An aspartate sits among isoleucine, valine and alanine residues on a helix of the DUF2018 domain-containing protein from Campylobacterota, placing a negative charge beside a nonpolar surface. This protein is the target, and the binder is a nanobody. Every structure and outcome here is a model's prediction, and none comes from an experiment.

Target sequence: MSSFIEDEEEYEDSSTDFWGRTPQSSYFEIAKTANQNIVEQELEKVFRRLAVAEKMLEDRDLTDEHERQISTLVIDKEIDDRTASVFIDLVAAIVTQCE

Starting nanobody: EVQLVESGGGVVQPGGSLRLSCAASGFTSSTYLMHWVRQAPGKGPEWVSSISSRGILKLYADSVKGRFTISRDNSKNTLYLQMNSLRPEDTALYYCARTDLEGFLKMIRGEYTDYSSQGTLVTVSS

The predicted pose of the binder on its target:
Amino acid sequence: MSSFIEDEEEYEDSSTDFWGRTPQSSYFEIAKTANQNIVEQELEKVFRRLAVAEKMLEDRDLTDEHERQISTLVIDKEIDDRTASVFIDLVAAIVTQCE
Amino acid sequence: EVQLVESGGGVVQPGGSLRLSCAASGFTSSTYLMHWVRQAPGKGPEWVSSISSRGILKLYADSVKGRFTISRDNSKNTLYLQMNSLRPEDTALYYCARTDLEGFLKMIRGEYTDYSSQGTLVTVSS
């Protein structure tokens, strides 16, 4: 039985390039080879943003709710996309400083 | 398929300002970057600025830092470039683009060529 399926285009999810790379895998590749001071500085910015967000939640008595949401959203497309966006930002910031 | 339409170009004196707009339409993924790229007469494309889908990361070419500001309005699906302190060397056809990370990497290397729009012309002359 011959196949009439064209080998085009609709195979990739929104966050994956044609070769199956993800923002996460792109970050890990870059983190191994880029200037380590730049990698560390950009990662520190991510951690500081998280620390500020957690402080804001604590100040508003929302830390218990936050922990419940983390458990509820273990598998969640919007959170997956937001996570991928953090990796995209990391790679983009590192690459523009190293090139 | 995403469609992009640029507007806001024109003729301005050195030191002047312009605001470019890029209206996006069509189905989009939730993880992408949007960009401004310019092409001066007789030259290849030059990356100008990018903004991530979160709107937090804003990147600029050294030639425009401090003078240009990228922004977006998610409710209108519109990208903006505020250009201040314009110089004659800013004269170019300005395009917007939306890409994944690989497209961005090609763009900063000067290798991106997949513009599907007409762009908007900015002319800075006295």

That aspartate is target Asp89, which starts out in a salt bridge with binder Arg54. To one side, binder Ser30 and Thr31 meet target Asp81. To the other, binder Leu33, Leu59, Leu101, Phe104, Leu105 and Ile108 cover a strip formed by target Ile88, Val91, Ala92, Val95 and Thr96. Each design alters the best binder so far, called the parent, and is compared with it.

Leu33→Asp replaces a binder leucine that rests against target Ile88. Against the parent, this design likely loses heavily on binding. The model cannot place it with confidence, so there are no new contacts to read. Burying a carboxylate against a nonpolar side chain is the probable cost.

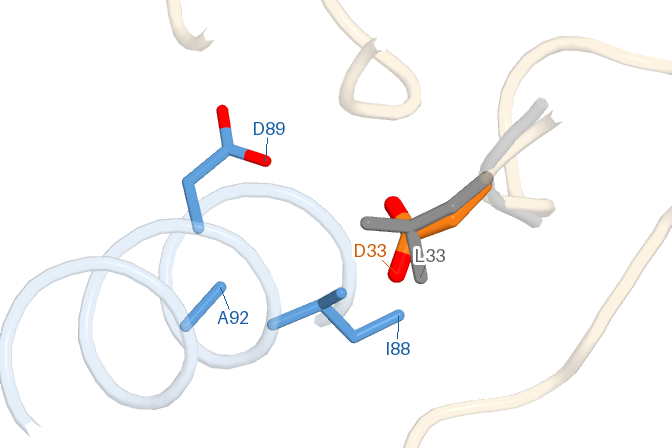
Leu33→Asp near target Ile88, Asp89 and Ala92, with the old side chain gray, the new one orange and target residues blue. Throughout, dashed lines are the polar contacts of just the one model drawn; a bond that most other predictions lack is treated as absent in the text.

Ile56→Arg + Leu57→Thr changes residues that lie against target Arg49 and Asp89, respectively. Our model estimates that the pair diminishes binding. No reliable pose emerges. The new arginine may repel target Arg49, and threonine offers less nonpolar surface than leucine, but the two effects cannot be separated.

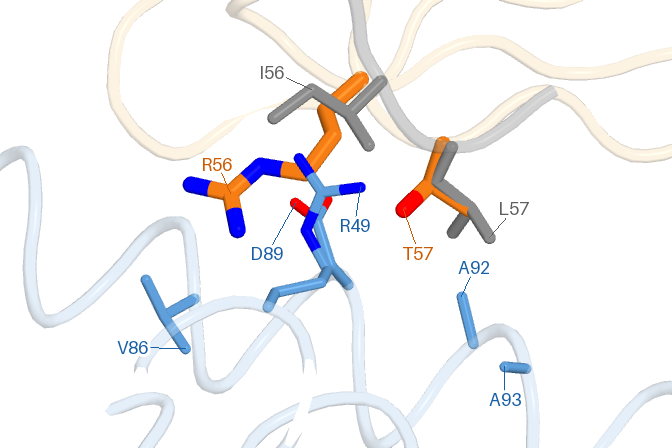
Ile56→Arg + Leu57→Thr, with target Arg49, Val86, Asp89, Ala92 and Ala93.

Ser52→Arg + Arg54→His alters the binder's hydrogen bond and salt bridge to target Asp89, along with Arg54's packing against target Ser85 and Val86. The pair is predicted to leave binding about unchanged, and the parent stays. In a shifted pose, His54 has no steady contact, while Arg52 takes over the salt bridge and hydrogen-bonds to target Ser85. One arginine plausibly stands in for the other.

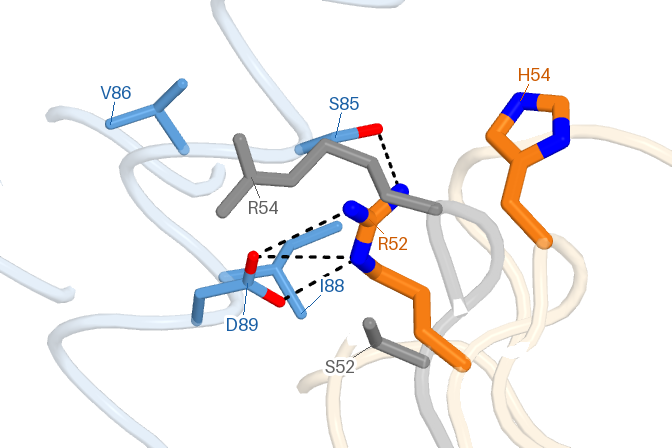
Ser52→Arg + Arg54→His, with target Ser85, Val86, Ile88 and Asp89.

Ser29→Asn + Ser52→Tyr replaces one serine with no steady target contact and another that hydrogen-bonds to target Asp89. This design likely loses to the parent on binding by a wide margin. Its placement is uncertain. A rigid ring may fit badly at position 52, though the asparagine could also contribute.

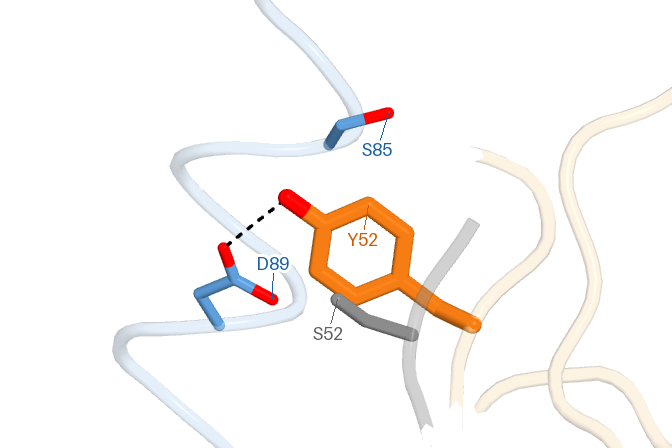
Ser52→Tyr, with target Ser85 and Asp89.

Phe104→Trp enlarges a ring that lies on target Ala92 and Thr96. Our model estimates essentially no change in binding, so phenylalanine stays. Tryptophan covers target Ala92 and Val95, and binder Leu59 moves from target Ala92 to Thr96. The design seems to trade one patch of packing for a comparable one.

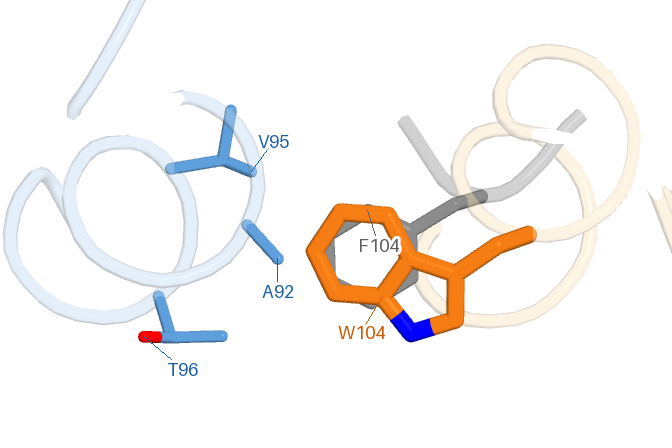
Phe104→Trp, with target Ala92, Val95 and Thr96.

Ser30→Tyr + Thr31→Ser changes two residues that touch target Asp81, the serine also through a hydrogen bond. The pair is predicted to make a better binder, and this design becomes the parent. The pose shifts, and Tyr30 lies across target Glu78, Asp81 and Arg82, with a hydrogen bond to Arg82 and a backbone hydrogen bond to Asp81. Binder Ser31 also hydrogen-bonds to that aspartate. The ring's broad coverage is an appealing explanation, although the gain belongs to the pair.

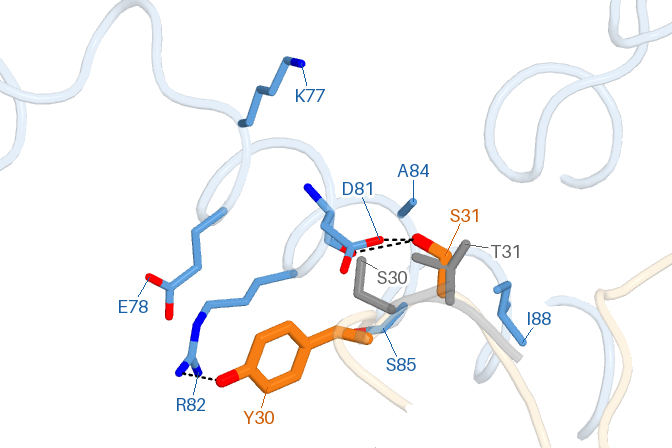
Ser30→Tyr + Thr31→Ser, with target residues including Glu78, Asp81 and Arg82.

Ser31→Lys + Ile56→Asn replaces the serine bonded to target Asp81 and the isoleucine resting on target Arg49. Against the parent, it likely loses on binding. Lys31 forms a salt bridge with target Asp81 but comes close to target Lys77, while Asn56 still touches Arg49. The pose moves, and binder Ser52 loses its hydrogen bond to target Asp89. Repulsion and that lost bond may outweigh the new salt bridge.

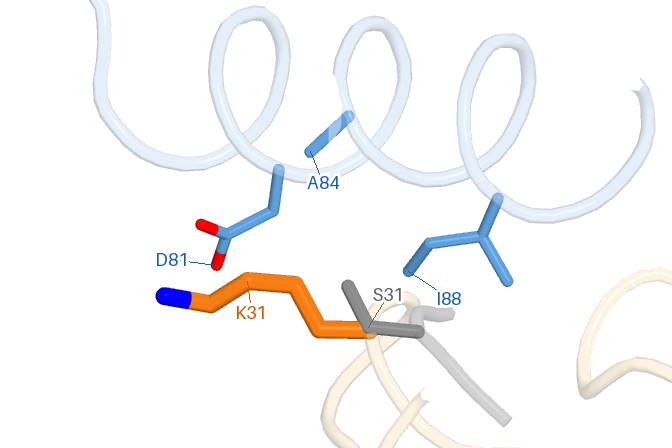
Ser31→Lys, with target Asp81, Ala84 and Ile88.

Tyr30→Asp + Ser53→Gln exchanges the ring spanning target Glu78, Asp81 and Arg82, and lengthens a residue that grazes target Ser85. Our model estimates sharply diminished binding. It gives no trustworthy pose. Aspartate would bring negative charge toward two target acids, and glutamine may crowd the helix, so either could be responsible.

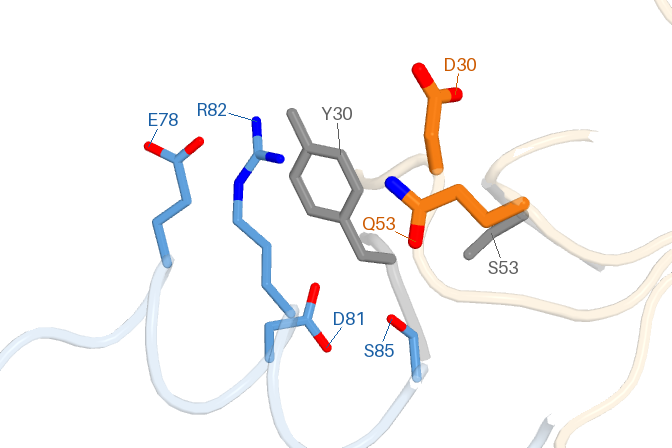
Tyr30→Asp + Ser53→Gln laid onto the parent's pose, with target Glu78, Asp81, Arg82 and Ser85.

Arg54→Ser shortens a side chain that pairs with target Asp89, lies against Val86 and sits near the like charge of Arg49. The change is predicted to leave a poorer binder. Ser54 only brushes Asp89, while binder Ser53 and Tyr30 gain hydrogen bonds to target Ser85. These apparently do not repay the lost salt bridge and packing.

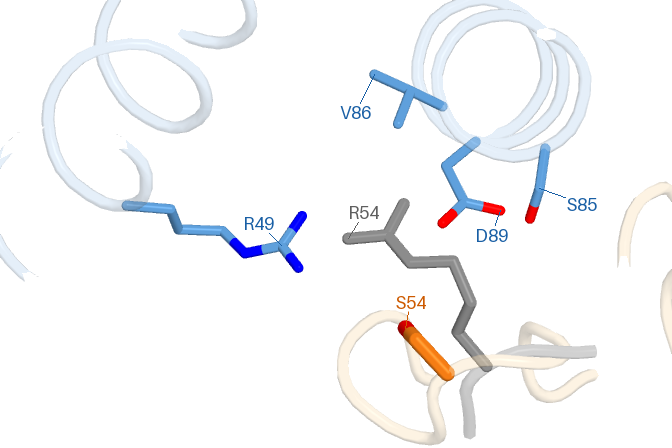
Arg54→Ser, with target Arg49, Ser85, Val86 and Asp89.

Ser29→Asn + Leu33→Met changes a serine in faint contact with target Asp81 and the leucine on target Ile88. It likely ties with the parent on binding and is not kept. Asn29 remains peripheral, and Met33 reaches both Ile88 and Ala92 of the target. Position 33 seems to accept another hydrophobic chain. The tie also suggests that Tyr52 was the problem in the earlier design containing Asn29.

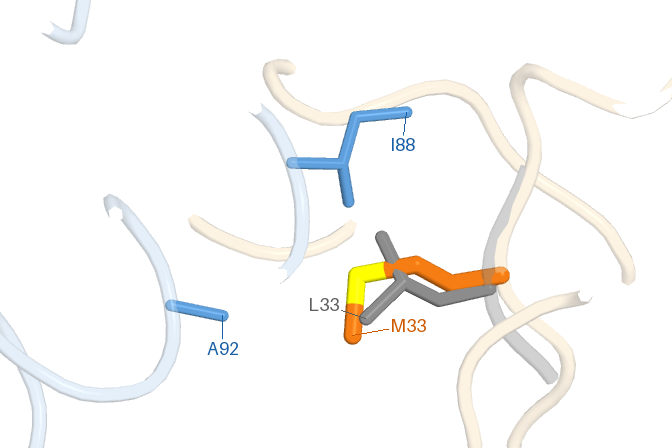
Leu33→Met, with target Ile88 and Ala92.

Ile108→Leu reshapes a side chain that just reaches target Val95. Our model estimates that binding stays about the same, and isoleucine is retained. Leu108 settles against target Thr96, probably an even exchange at the edge of the interface.

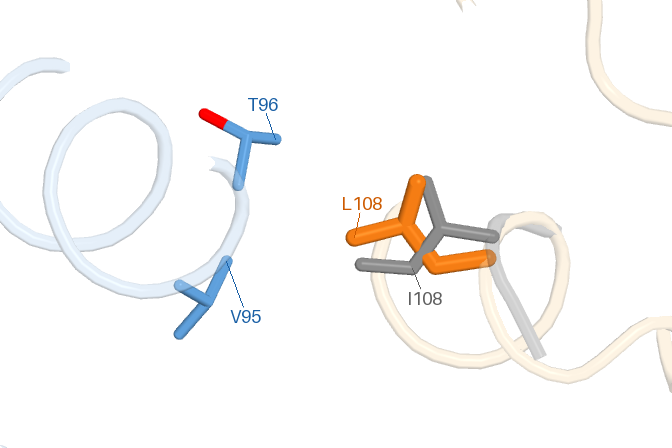
Ile108→Leu, with the parent laid onto the new pose beside target Val95 and Thr96.

Ser53→Gly removes a side chain from a residue that lightly touches target Ser85. The result is predicted to be a better binder, and it becomes the parent. Glycine makes just as little contact, but the pose shifts. Binder Arg54 now hydrogen-bonds to target Ser85 and is clear of target Arg49, and binder Tyr30 gains a backbone hydrogen bond to Ser85. The benefit looks indirect, with glycine's small size or flexibility letting other residues seat more favorably.

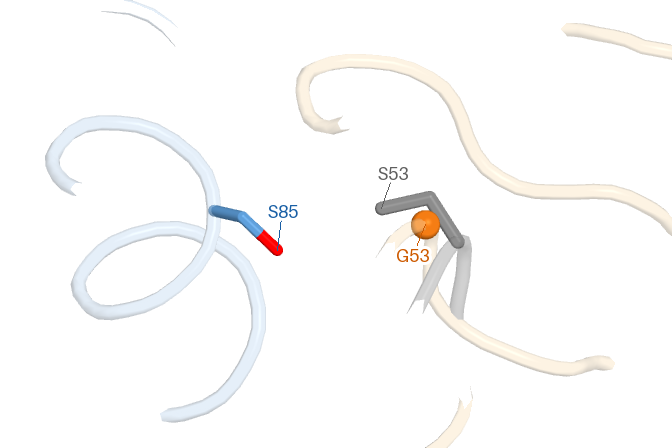
Ser53→Gly, with target Ser85.

Ser52→His + Phe104→Val replaces a hydrogen-bond partner of target Asp89 and the ring over target Ala92 and Thr96. Against the parent, it likely loses badly on binding. The model settles on no dependable arrangement. Histidine may fit poorly at position 52, as suspected for tyrosine, and valine may be too short to cover the nonpolar strip.

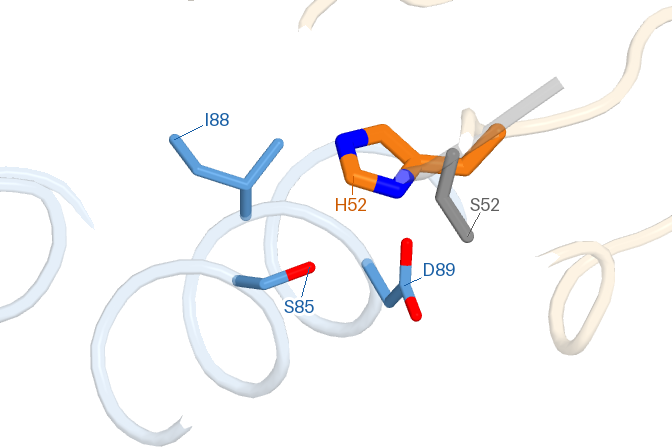
Ser52→His, with target Ser85, Ile88 and Asp89.

Tyr30→Arg replaces the ring that covers target Glu78, Asp81 and Arg82 and hydrogen-bonds to the last of them. Our model estimates that this diminishes binding. Arg30 keeps the backbone bond to target Ser85 but packs only against Arg82, a like charge. As the pose shifts, binder Arg54 loses its own bond to Ser85. This patch carries both charges, which may be why a neutral ring suits it better.

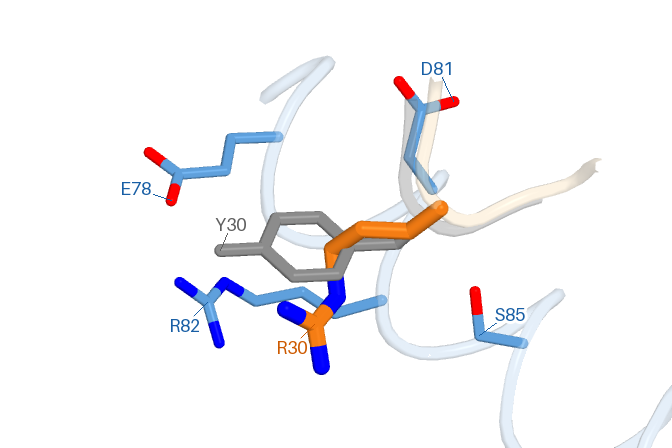
Tyr30→Arg, with target Glu78, Asp81, Arg82 and Ser85.

Arg54→His changes the residue that bridges to target Asp89, hydrogen-bonds to Ser85 and lies along Ser85 and Val86. It is predicted to leave a far poorer binder. His54 touches only target Arg82. Histidine is shorter and mostly uncharged, and the contrast with the earlier tie supports the idea that binder Arg52 was compensating there.

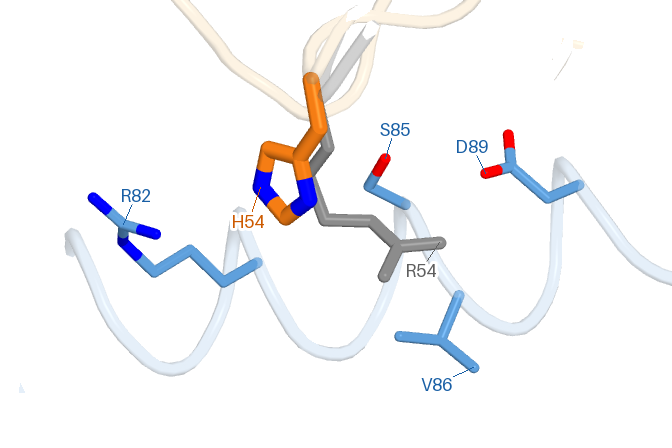
Arg54→His, with target Arg82, Ser85, Val86 and Asp89.

Tyr30→Lys + Arg54→Asn replaces both the ring on target Glu78, Asp81 and Arg82 and the salt-bridge partner of target Asp89. This design likely falls far behind the parent on binding. No pose is secure enough to interpret. The loss agrees with the single changes at these positions, though its division between them is unknown.

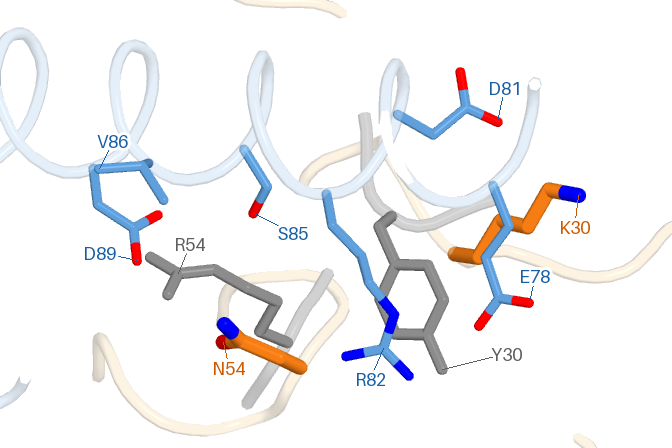
Tyr30→Lys + Arg54→Asn laid onto the parent's pose, with target Glu78, Asp81, Arg82, Ser85, Val86 and Asp89.

Ile56→Trp enlarges the residue resting on target Arg49. Our model estimates greatly diminished binding. Trp56 reaches target Val46, Arg49, Val86 and Asp89, and its loop gains backbone hydrogen bonds to Asp89. However, the pose shifts, and binder Tyr30 loses its packing on target Glu78 and its bonds to Arg82 and Ser85. The bulky ring seems to gain local contact by unseating another part of the interface.

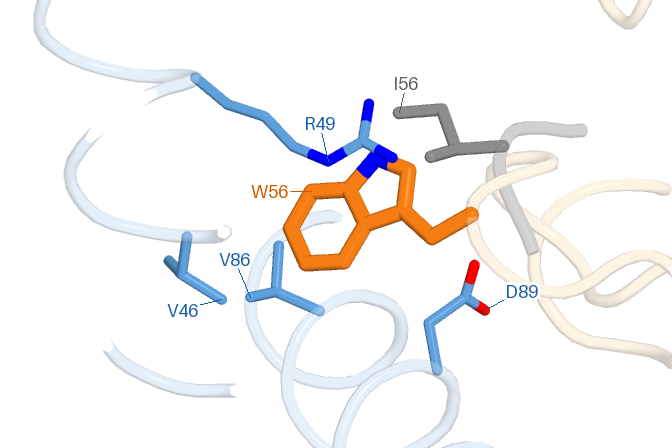
Ile56→Trp, with target Val46, Arg49, Val86 and Asp89.

Ser31→Thr + Ser52→Gly changes a serine that now only skims target Asp81, Ala84 and Ile88, and another that hydrogen-bonds to target Asp89. The pair is predicted to give a better binder and is carried forward as the parent. Thr31 packs against target Asp81 and Ile88, while Gly52 hardly reaches Asp89. Threonine's extra methyl group may fill a gap, and glycine may ease the loop's fit, but neither change is tested alone.

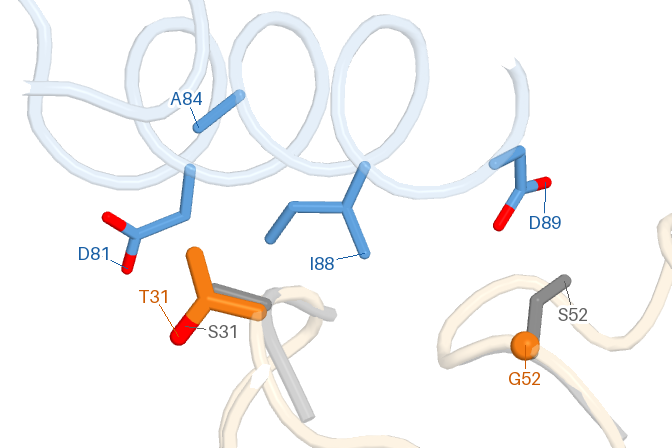
Ser31→Thr + Ser52→Gly, with target Asp81, Ala84, Ile88 and Asp89.

Tyr30→Phe removes the hydroxyl from the residue that covers target Glu78, Asp81 and Arg82 and hydrogen-bonds to Arg82. Against the parent, it likely ties on binding, so tyrosine stays. Phe30 loses that bond but keeps the packing and the backbone bond to target Ser85. The ring therefore appears to matter more than the hydroxyl.

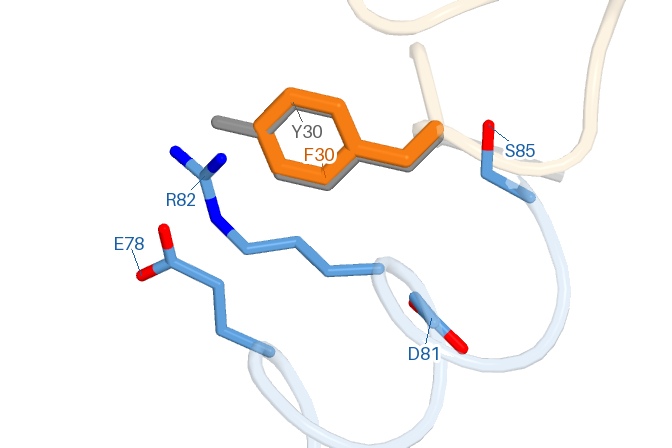
Tyr30→Phe, with target Glu78, Asp81, Arg82 and Ser85.

The best design overall differs from the start by Ser30→Tyr + Ser52→Gly + Ser53→Gly, with position 31 back at threonine. It is predicted to bind far better than the starting nanobody, and its interface is modelled with confidence.

Final nanobody: EVQLVESGGGVVQPGGSLRLSCAASGFTSYTYLMHWVRQAPGKGPEWVSSIGGRGILKLYADSVKGRFTISRDNSKNTLYLQMNSLRPEDTALYYCARTDLEGFLKMIRGEYTDYSSQGTLVTVSS

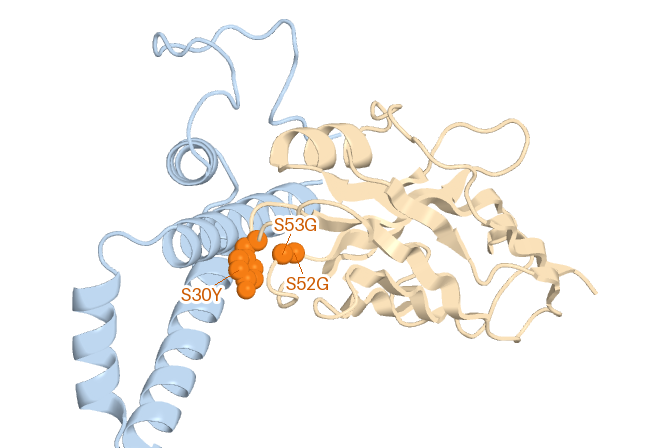
The final complex, with the target pale blue, the binder pale orange and the side chains that differ from the start as orange spheres.

The predictions favor a binder that follows the changing chemistry along the target helix. At one end, they favor an aromatic ring at binder position 30, either tyrosine or phenylalanine, across target Glu78, Asp81 and Arg82, with a small neutral residue such as threonine at 31. In the middle, they favor an arginine paired with target Asp89. Position 54 supplies it in the best design, next to glycines at 52 and 53. Along the nonpolar strip, they favor hydrophobic binder residues: leucine or methionine at 33 on target Ile88, and phenylalanine or tryptophan at 104 on target Ala92. Binder Leu59, Leu101 and Leu105 complete that surface, though none is varied here.

The predictions disfavor aspartate at binder position 33, a charged residue at 30, tryptophan in place of Ile56, and the loss of Arg54 without another partner for target Asp89. Rings at 52 and polar residues at 56 also look unfavorable, on the weaker evidence of paired changes. An added contact is expected to help only if it costs the rest of the interface less than it brings.